# Minibinder variants against a plant lipid-transfer protein

The target is a non-specific lipid-transfer protein from Solanaceae.

Target sequence: MAISRKLVKPLSLLLLYMVLLAESPPRAEAAITCSTVVNSLIPCLSYVMNGGKVPPTCCQGIKSLYGAAKTAADRRSVCSCLKTAASSVSGINFKNAAALPGKCGVKNIPFKISPKADCSKVK

Starting binder sequence: SHMKKELKKMVDELIQLAFEVMRHAAQNEDEAKIQEVFAILILISEQRSALKDPDVDEEEVKEDLEAIRETLEGLMEEVEAAEQ

This is the structural model for those sequences.
């Protein structure tokens, strides 16, 4: 990860190497990174900023994140990334952001997209 | 003012450039670079807010936005180089 540049090494993964092959490499951590969130949701930017049509790739990204967020830690990681984005990006229409899951057929999102979200409370 | 309209256009252009840098950083799985771009987006947001004030020092905003552009252009070069 960032602090020491390990990581990740390619990892250290690098470690890679594990032996790769043969086995199970790292423990399953299920942690979702902000890279994953951004990769999945950047197609939604036009809608959350300007309204209009929701791109199909936006809905695909939302569904993919919803399915990938299997643990509470995963959901808190998504919440944290989206909270940072909500605090950083000027011009987000939060009504459009709130409408997106429903327009894409996703229910039961465990948090609201807001600069004031308390992601530690996300279950 | 005529300059204020141009500065607002520049703000919009820099937000788009920041999204492009962020798209590349995310493809590279560069978490630190994503956070750097979020910080730059906050700086851009502060400049947009400053332009709402009729008494704003427009030349200072212009200088800050130009510095932000240079930073984003440098980051774009970094993320594009990492893709090779």
């Amino acid at each position: 990860m960032a602090i020491s540049r390990k990581l990740v090494k390619p990892l250290s993964l690098l470690l890679l190497y594990m032996v790769l092959l043969a086995e199970s490499p790292p423990r399953a951590e299920a942690a979702i990174t902000c890279s994953t969130v951004v990769n999945s949701l950047i197609p939604c930017l036009s809608y959350v900023m300007n309204g209009g049509k929701v791109p199909p790739t936006c809905c695909q990204g939302i569904k993919s994140l919803y399915g990938a967020a299997k643990t509470a830690a995963d959901r808190r990681s998504v919440c944290s990334c989206l909270k940072t984005a909500a605090s950083s990006v000027s011009g987000i229409n939060f009504k459009n952001a709130a409408a997106l899951p429903g327009k894409c057929g996703v229910k039961n999102i465990p948090f609201k997209i807001s600069p004031k979200a308390d992601c530690s409370k996300v279950k | 003012s005529h300059m204020k309209k141009e500065l607002k256009k520049m703000v919009d252009e820099l937000i788009q450039l920041a999204f492009e840098v962020m798209r590349h950083a995310a493809q590279n799985e560069d978490e630190a670079k994503i956070q750097e771009v979020f910080a730059i987006l906050i700086l851009i947001s502060e400049q947009r807010s400053a332009l709402k004030d009729p008494d704003v020092d427009e030349e200072e905003v212009k200088e800050d936005l130009e510095a932000i552009r240079e930073t984003l252009e440098g980051l774009m070069e970094e993320v594009e180089a990492a893709e090779q």

Every structure here, and every verdict on how a change affects binding, comes from computation rather than measurement.

Round 1. The binder's Met22, on helix 1, rests against target Val38. On helix 2, Phe38 nestles among target Cys34, Thr84, Ala85 and Ser88, while Ser45 grazes target Ser88 and Ser90. What do Met22Leu, Phe38Tyr and Ser45Ala do together? Result: The variant ranks far lower than the start, which remains the incumbent, the best design so far. No reliable bound arrangement emerges. Tyrosine's added hydroxyl may be hard to bury, though the three replacements cannot be judged separately.

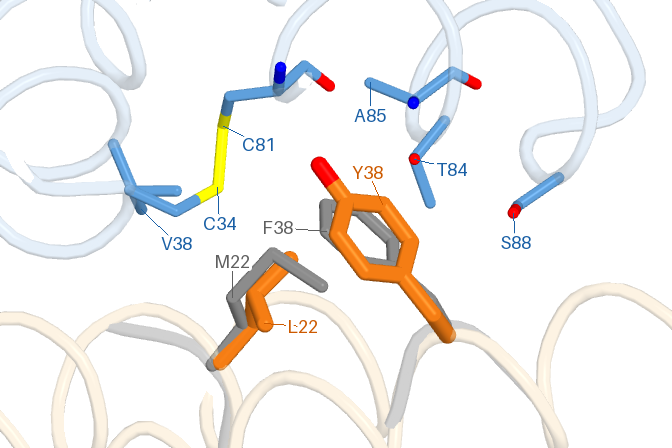
Phe38Tyr and Met22Leu overlaid on the earlier pose near target Cys34, Val38, Thr84 and Ala85, with old side chains gray, new ones orange and target residues blue. The close-ups each come from a single predicted structure, whose polar contacts are dashed; the text follows the consensus of the predictions, so the two can differ.

Round 2. Binder Ile42 lies one helical turn from Phe38, and both touch target Ser88. How does Phe38Leu with Ile42Gly fare? Result: Computed binding goes down sharply, and the binder's placement becomes uncertain. Both replacements remove nonpolar surface, and glycine may also loosen helix 2.

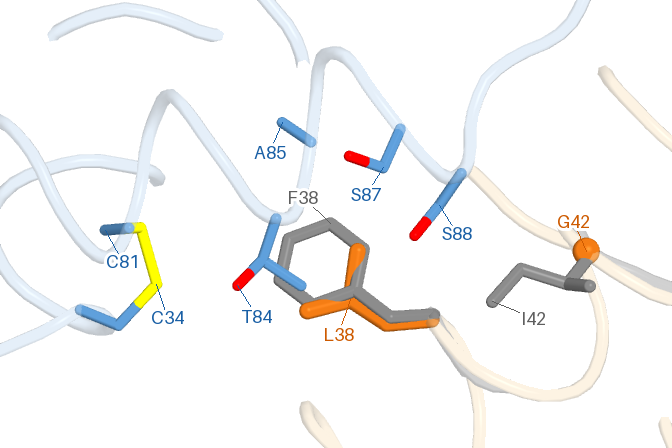
Phe38Leu and Ile42Gly overlaid near target Cys34, Thr84, Ala85 and Ser88.

Round 3. Phe19, on binder helix 1, covers the hydrophobic target residues Leu45, Met49 and Val89, while Phe38 covers the patch around target Ala85. What follows from Phe19Ile and Phe38Thr? Result: The pair is expected to hurt greatly, and yields no trustworthy complex. Shorter, beta-branched side chains probably cannot span the surfaces that the two rings cover.

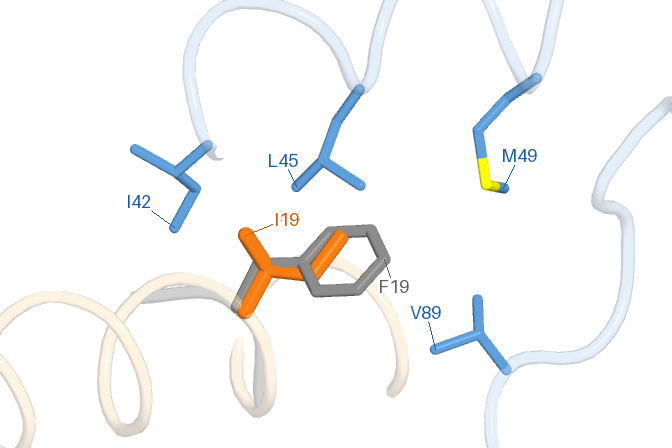
Phe19Ile overlaid near target Leu45, Met49 and Val89.

Round 4. Binder Arg23 leans on target Ile42. Glu31, early in helix 2, hydrogen-bonds to target Thr33 and Ser35 and to the backbone of Cys34 and Ser35. Where do Arg23Val and Glu31His leave the design? Result: It ranks far lower, with no dependable docking. Histidine is unlikely to reproduce a carboxylate's network of bonds, and valine may fall short of target Ile42.

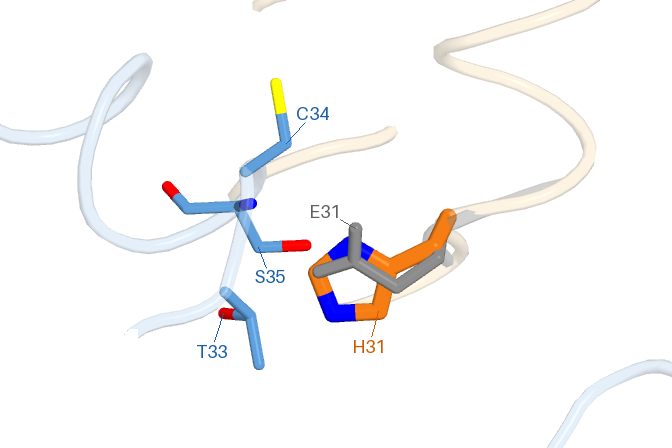
Glu31His overlaid near target Thr33, Cys34 and Ser35.

Round 5. Binder Lys5, on helix 1, and Glu77, on helix 3, have no lasting target contact, whereas Phe38 sits against target Thr84 and Ala85. What is the effect of Lys5Arg, Phe38Met and Glu77Ala? Result: Computed binding drops steeply, and the complex is unresolved. Phe38Met is the likeliest cause, as the only replacement at the interface, suggesting that a flexible hydrophobic chain substitutes poorly for a flat ring.

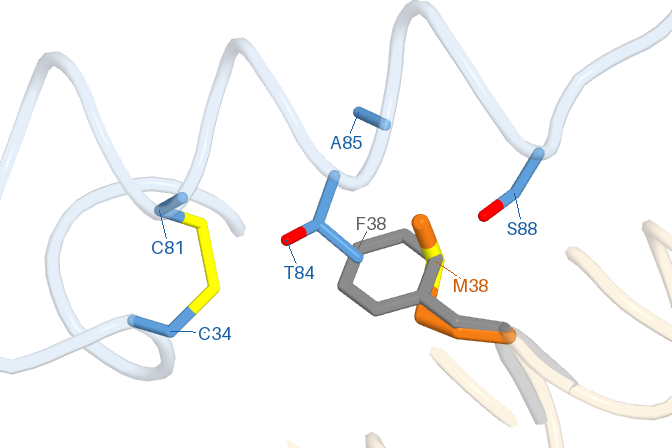
Phe38Met overlaid near target Cys34, Thr84, Ala85 and Ser88.

Round 6. Asp30, in a binder loop, brushes target Ser35, and Phe38 meets the neighboring target Cys34. How do Asp30Tyr and Phe38Ser compare with the incumbent? Result: They rank far lower and give no credible binding geometry. Small, polar serine would probably leave the ring's space empty; the tyrosine's contribution is unknown.

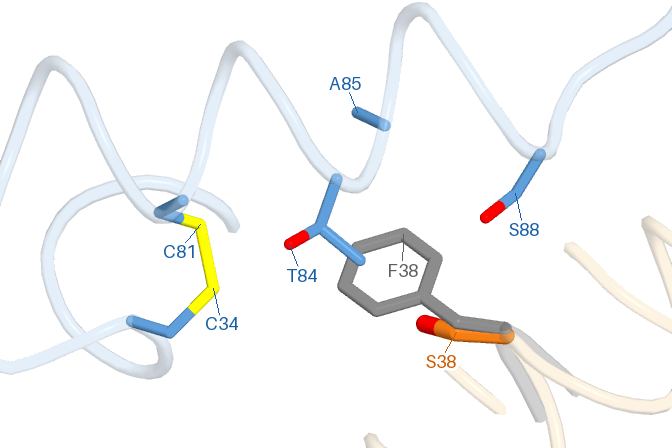
Phe38Ser overlaid near target Cys34, Thr84, Ala85 and Ser88.

Round 7. On binder helix 2, Ile34 contacts target Cys34 and Ser35, and Leu41 contacts target Ser88. What happens with Ile34Tyr and Leu41His? Result: Computed binding goes far down, and the binder cannot be placed reliably. Tyrosine may crowd the target helix, while histidine brings polarity to an aliphatic contact.

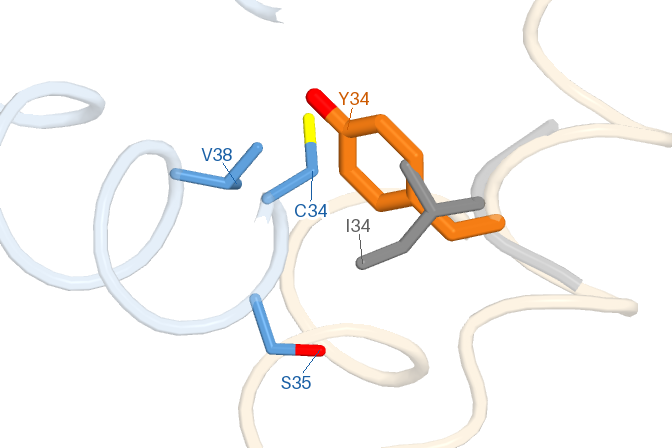
Ile34Tyr overlaid near target Cys34, Ser35 and Val38.

Round 8. Binder Gln27 skims target Asn39, while Arg48, on helix 2, lies against target Ser90 and hydrogen-bonds to it. What do Gln27Thr and Arg48Asn bring? Result: They are expected to hurt badly, leaving the bound structure in doubt. Asparagine can donate hydrogen bonds, but its shorter reach and lack of charge may matter here.

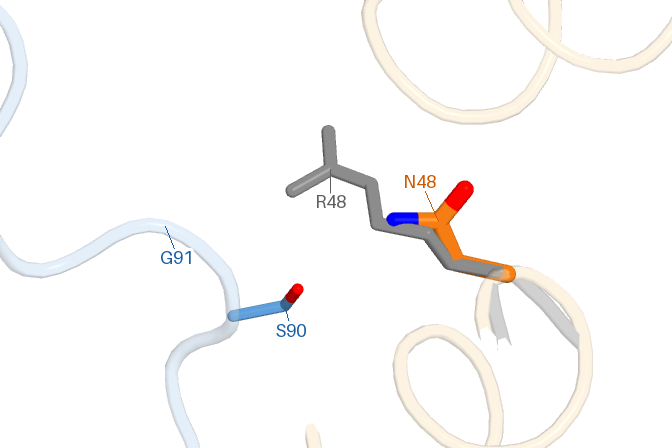
Arg48Asn overlaid near target Ser90 and Gly91.

Round 9. Ile15, on binder helix 1, only just reaches target Ser90, and Met22 meets target Val38. How does Ile15Gln with Met22Leu fare? Result: It ranks higher and becomes the incumbent. Gln15 hydrogen-bonds to target Ser90, and Leu22 keeps the Val38 contact. Binder Gln27 gains a backbone hydrogen bond to target Asn39, while Phe19 loses its packing with target Met49, as does Arg48 with Ser90. An amide plausibly suits the serine hydroxyl better than isoleucine does, although neither replacement is isolated. Leucine's acceptance here suggests that it is not the main problem in round 1.

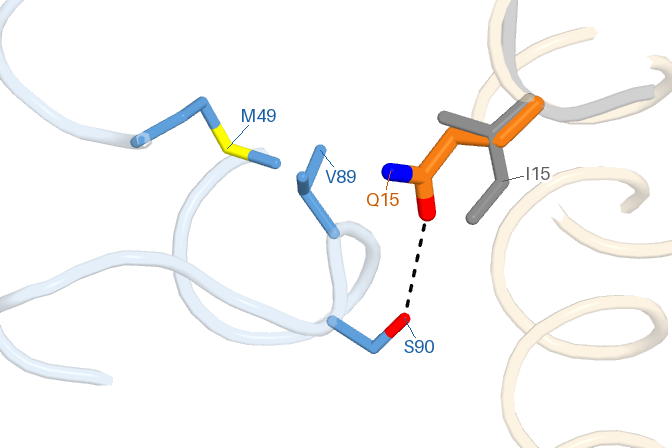
Ile15Gln, with the old binder overlaid, near target Met49, Val89 and Ser90.

Round 10. Binder Phe19 now touches target Leu45 and Val89, and Leu22 touches target Val38. What if Phe19Gly and Leu22Phe move the ring along helix 1? Result: The variant ranks far lower, without a convincing complex. Glycine probably uncovers the hydrophobic patch and weakens the helix, and a ring at 22 may be too bulky.

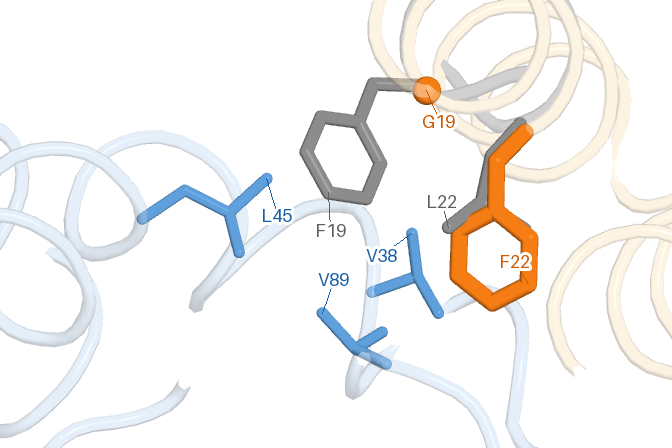
Phe19Gly and Leu22Phe overlaid near target Val38, Leu45 and Val89.

Round 11. On binder helix 2, Ala39 has no consistent target partner, and Arg48 hydrogen-bonds to target Ser90. What comes of Ala39Leu and Arg48Trp? Result: Computed binding falls a long way. A complex is still modelled, but neither new side chain holds a target contact, and binder Glu31 loses its packing against target Thr33. Giving up a polar bond for bulk that finds no partner may explain the drop.

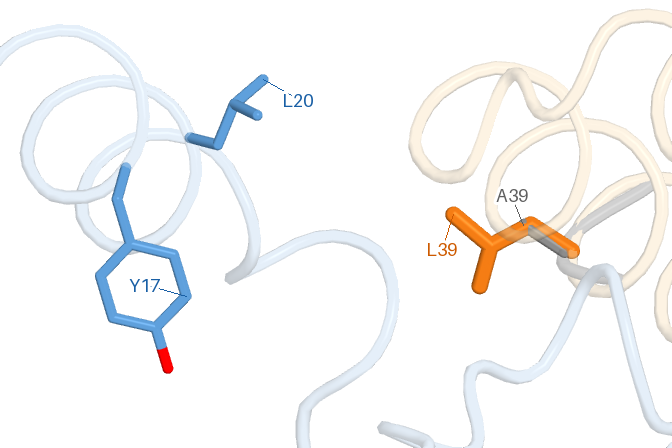
Ala39Leu shown with target Tyr17 and Leu20.

Round 12. Binder Arg23 adjoins target Ile42, and Glu31 bonds to the target stretch from Thr33 to Ser35. How do Arg23Leu and Glu31Leu perform? Result: They are expected to hurt severely, and no clear docking survives. Leucine might suit target Ile42, but at position 31 its side chain cannot accept any of glutamate's hydrogen bonds.

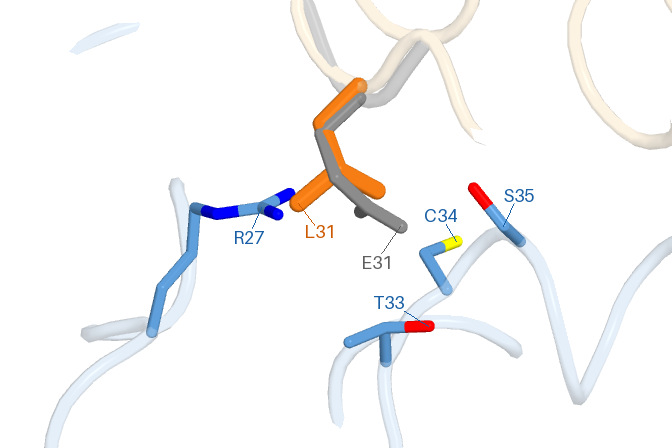
Glu31Leu overlaid near target Thr33, Cys34 and Ser35.

Round 13. Binder Ile34 sits against target Cys34 and Ser35, and Leu41 against target Ser88. Where does Ile34Glu with Leu41Met rank? Result: It ranks far below the incumbent, its position on the target undetermined. Methionine is a fairly conservative replacement, so partly burying a charge at 34 seems the larger liability.

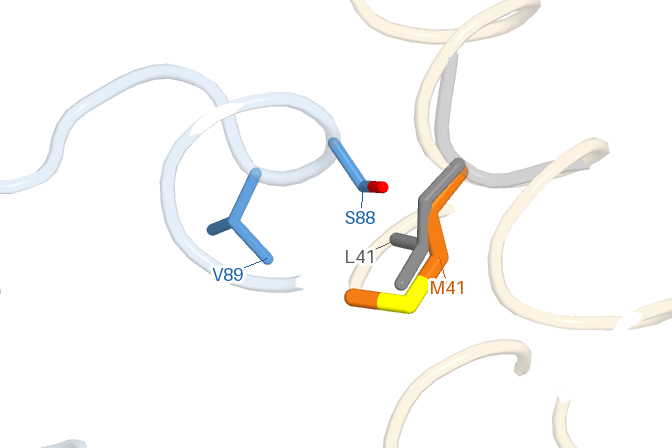
Leu41Met overlaid near target Ser88 and Val89.

Round 14. Binder Gln15 bonds to target Ser90, Glu31 bonds to target Thr33 and Ser35, and Leu41 touches target Ser88. What do Gln15Ser, Glu31Met and Leu41Arg do? Result: Computed binding goes down heavily, with no reliable structure to inspect. Both polar attachments are probably weakened, while arginine puts a charge into a packing position.

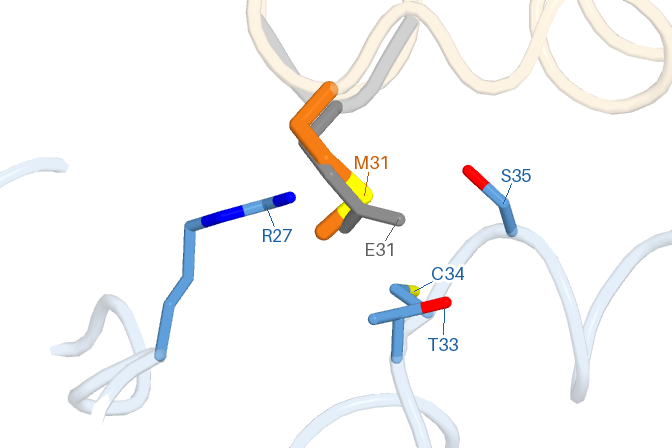
Glu31Met overlaid near target Thr33, Cys34 and Ser35.

Round 15. Ile40, on binder helix 2, makes no persistent target contact, and Arg48 bonds to target Ser90. What is expected of Ile40Val and Arg48Lys? Result: The pair is expected to help, and both enter the incumbent. Val40 stays off the target, and Lys48 keeps the Ser90 bond. Binder Gln15 switches to that serine's backbone, and Phe19 regains target Met49. Unlike asparagine or tryptophan, lysine preserves a long, positively charged donor, which may explain why it is accepted. The contacts do not clearly explain the gain.

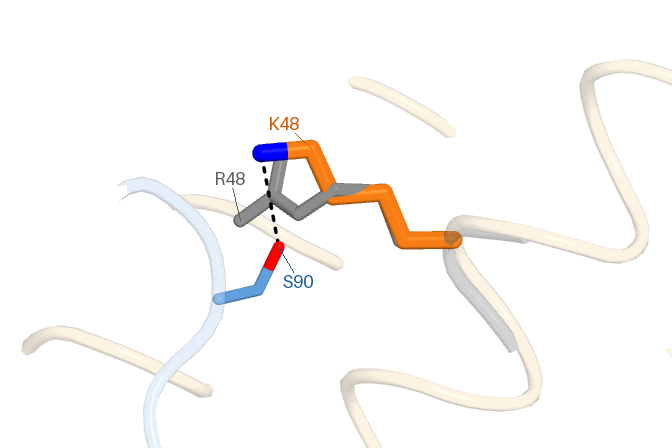
Arg48Lys shown with target Ser90.

Round 16. Binder Gln15 now bonds to the backbone of target Ser90, and Phe38 still meets target Cys34, Thr84, Ala85 and Ser88. How do Gln15Ser and Phe38Ile fare? Result: The design ranks far lower and finds no definite seat on the target. Serine may be too short for the bond, and isoleucine, though hydrophobic, lacks the ring's broad face.

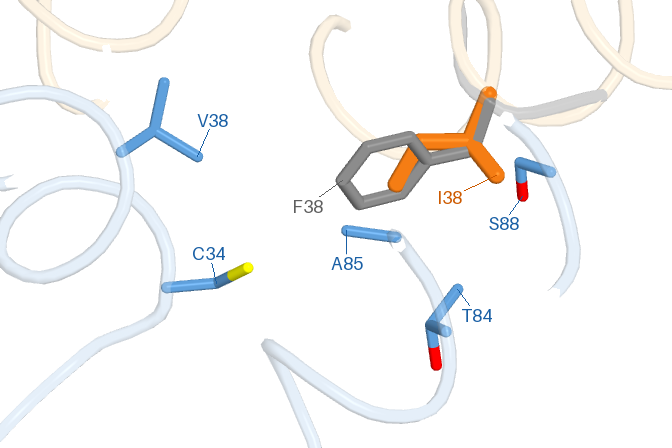
Phe38Ile overlaid near target Cys34, Thr84, Ala85 and Ser88.

Round 17. Binder Leu22 contacts target Val38, Phe38 occupies the patch around target Ala85, and Ser45 lightly meets target Ser88 and Ser90. What follows from Leu22Ile, Phe38Pro and Ser45Pro? Result: Computed binding plunges, and the complex is ill-defined. Proline lacks the backbone hydrogen that a helix needs, so two of them probably distort helix 2, on top of the loss of the ring.

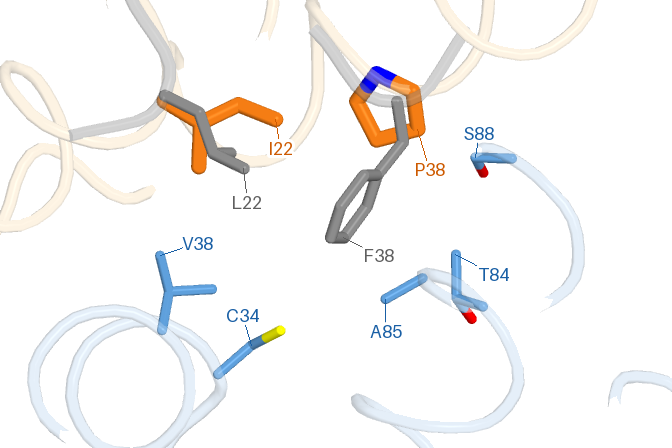
Phe38Pro and Leu22Ile overlaid near target Cys34, Val38, Ala85 and Ser88.

Round 18. Binder Ile34 and Phe38 lie a turn apart and share target Cys34 as a partner. What happens with Ile34Tyr and Phe38Leu? Result: They are expected to hurt greatly, and no secure placement is found. A ring at 34 apparently cannot make up for one removed at 38.

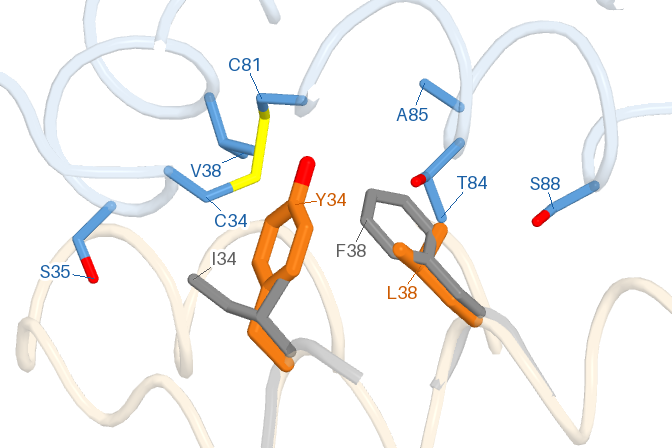
Phe38Leu and Ile34Tyr overlaid near target Cys34, Ser35, Thr84 and Ala85.

Round 19. On binder helix 2, Gln35 grazes target Cys34 and Thr84, Ile42 rests on target Ser88, and Ser49 has no regular partner. How do Gln35Met, Ile42Ser and Ser49Lys compare with the incumbent? Result: Computed binding goes up, and all three are kept. Met35 settles against target Thr84, Ser42 hydrogen-bonds to the backbone of target Ser88 and Ser90, and Lys49 remains unengaged. Helix 1 contacts also shift: Gln15 trades target Ser90 for Asn50, Phe19 trades target Val89 for Ser46, Leu22 adds target Ile42, and Ala26 loses its backbone bond to target Asn39. A small hydroxyl may suit the exposed target backbone, and methionine the threonine's methyl group, but no single replacement can take the credit.

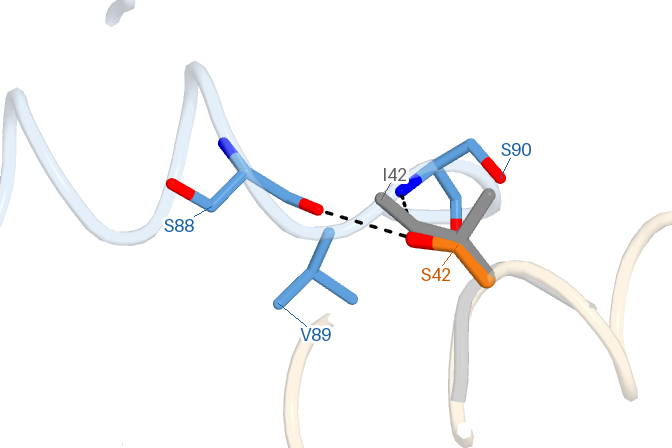
Ile42Ser, with the old binder overlaid, near target Ser88, Val89 and Ser90.

The best design overall is the round 19 variant, which carries Ile15Gln, Met22Leu, Gln35Met, Ile40Val, Ile42Ser, Arg48Lys and Ser49Lys. It ranks far higher than the start, and its interface is predicted with confidence.

Final sequence: SHMKKELKKMVDELQQLAFEVLRHAAQNEDEAKIMEVFAVLSLISEQKKALKDPDVDEEEVKEDLEAIRETLEGLMEEVEAAEQ

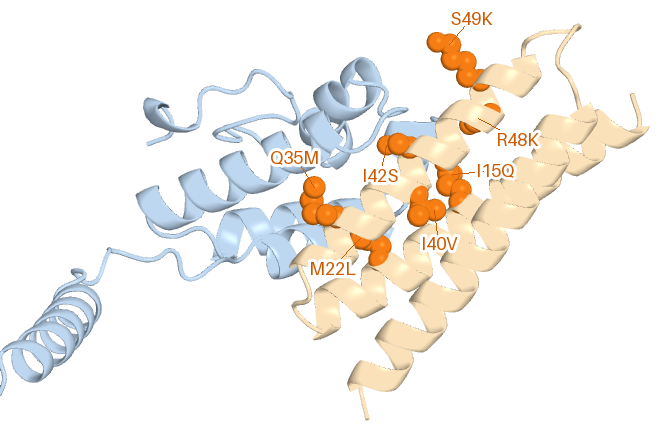
The whole final complex, with the target pale blue, the binder pale orange and side chains that differ from the start as orange spheres.

For this target, the predictions favor a hydrophobic center spread over two binder helices. In the final model, Phe19 covers target Leu45, Ser46 and Met49, and Phe38 meets target Ala85, Ser88 and Val89. Every variant lacking either ring ranks far lower, though each carries other replacements too. Around the rings, Leu22, Arg23 and the small Ala26 together cover target Val38, Asn39 and Ile42, while the nonpolar Ile34 and Met35 meet target Ser35 and Thr84, respectively.

At the rim, the predictions favor polar side chains of suitable length. Short Ser42 and Ser45 bond to the target backbone around Ser90, and the longer Gln15 and Lys48 both reach target Asn50 in the final model. Binder Glu31 seems worth keeping, since all variants replacing it rank far lower, yet it is not among the final contacts, where binder Glu29 touches target Ser35. With the caution that replacements come in combinations, the predictions argue against substitutes for the two phenylalanines, bulk or charge at 34, very polar residues at 41, uncharged residues at 48, and glycine or proline within the contacting helices.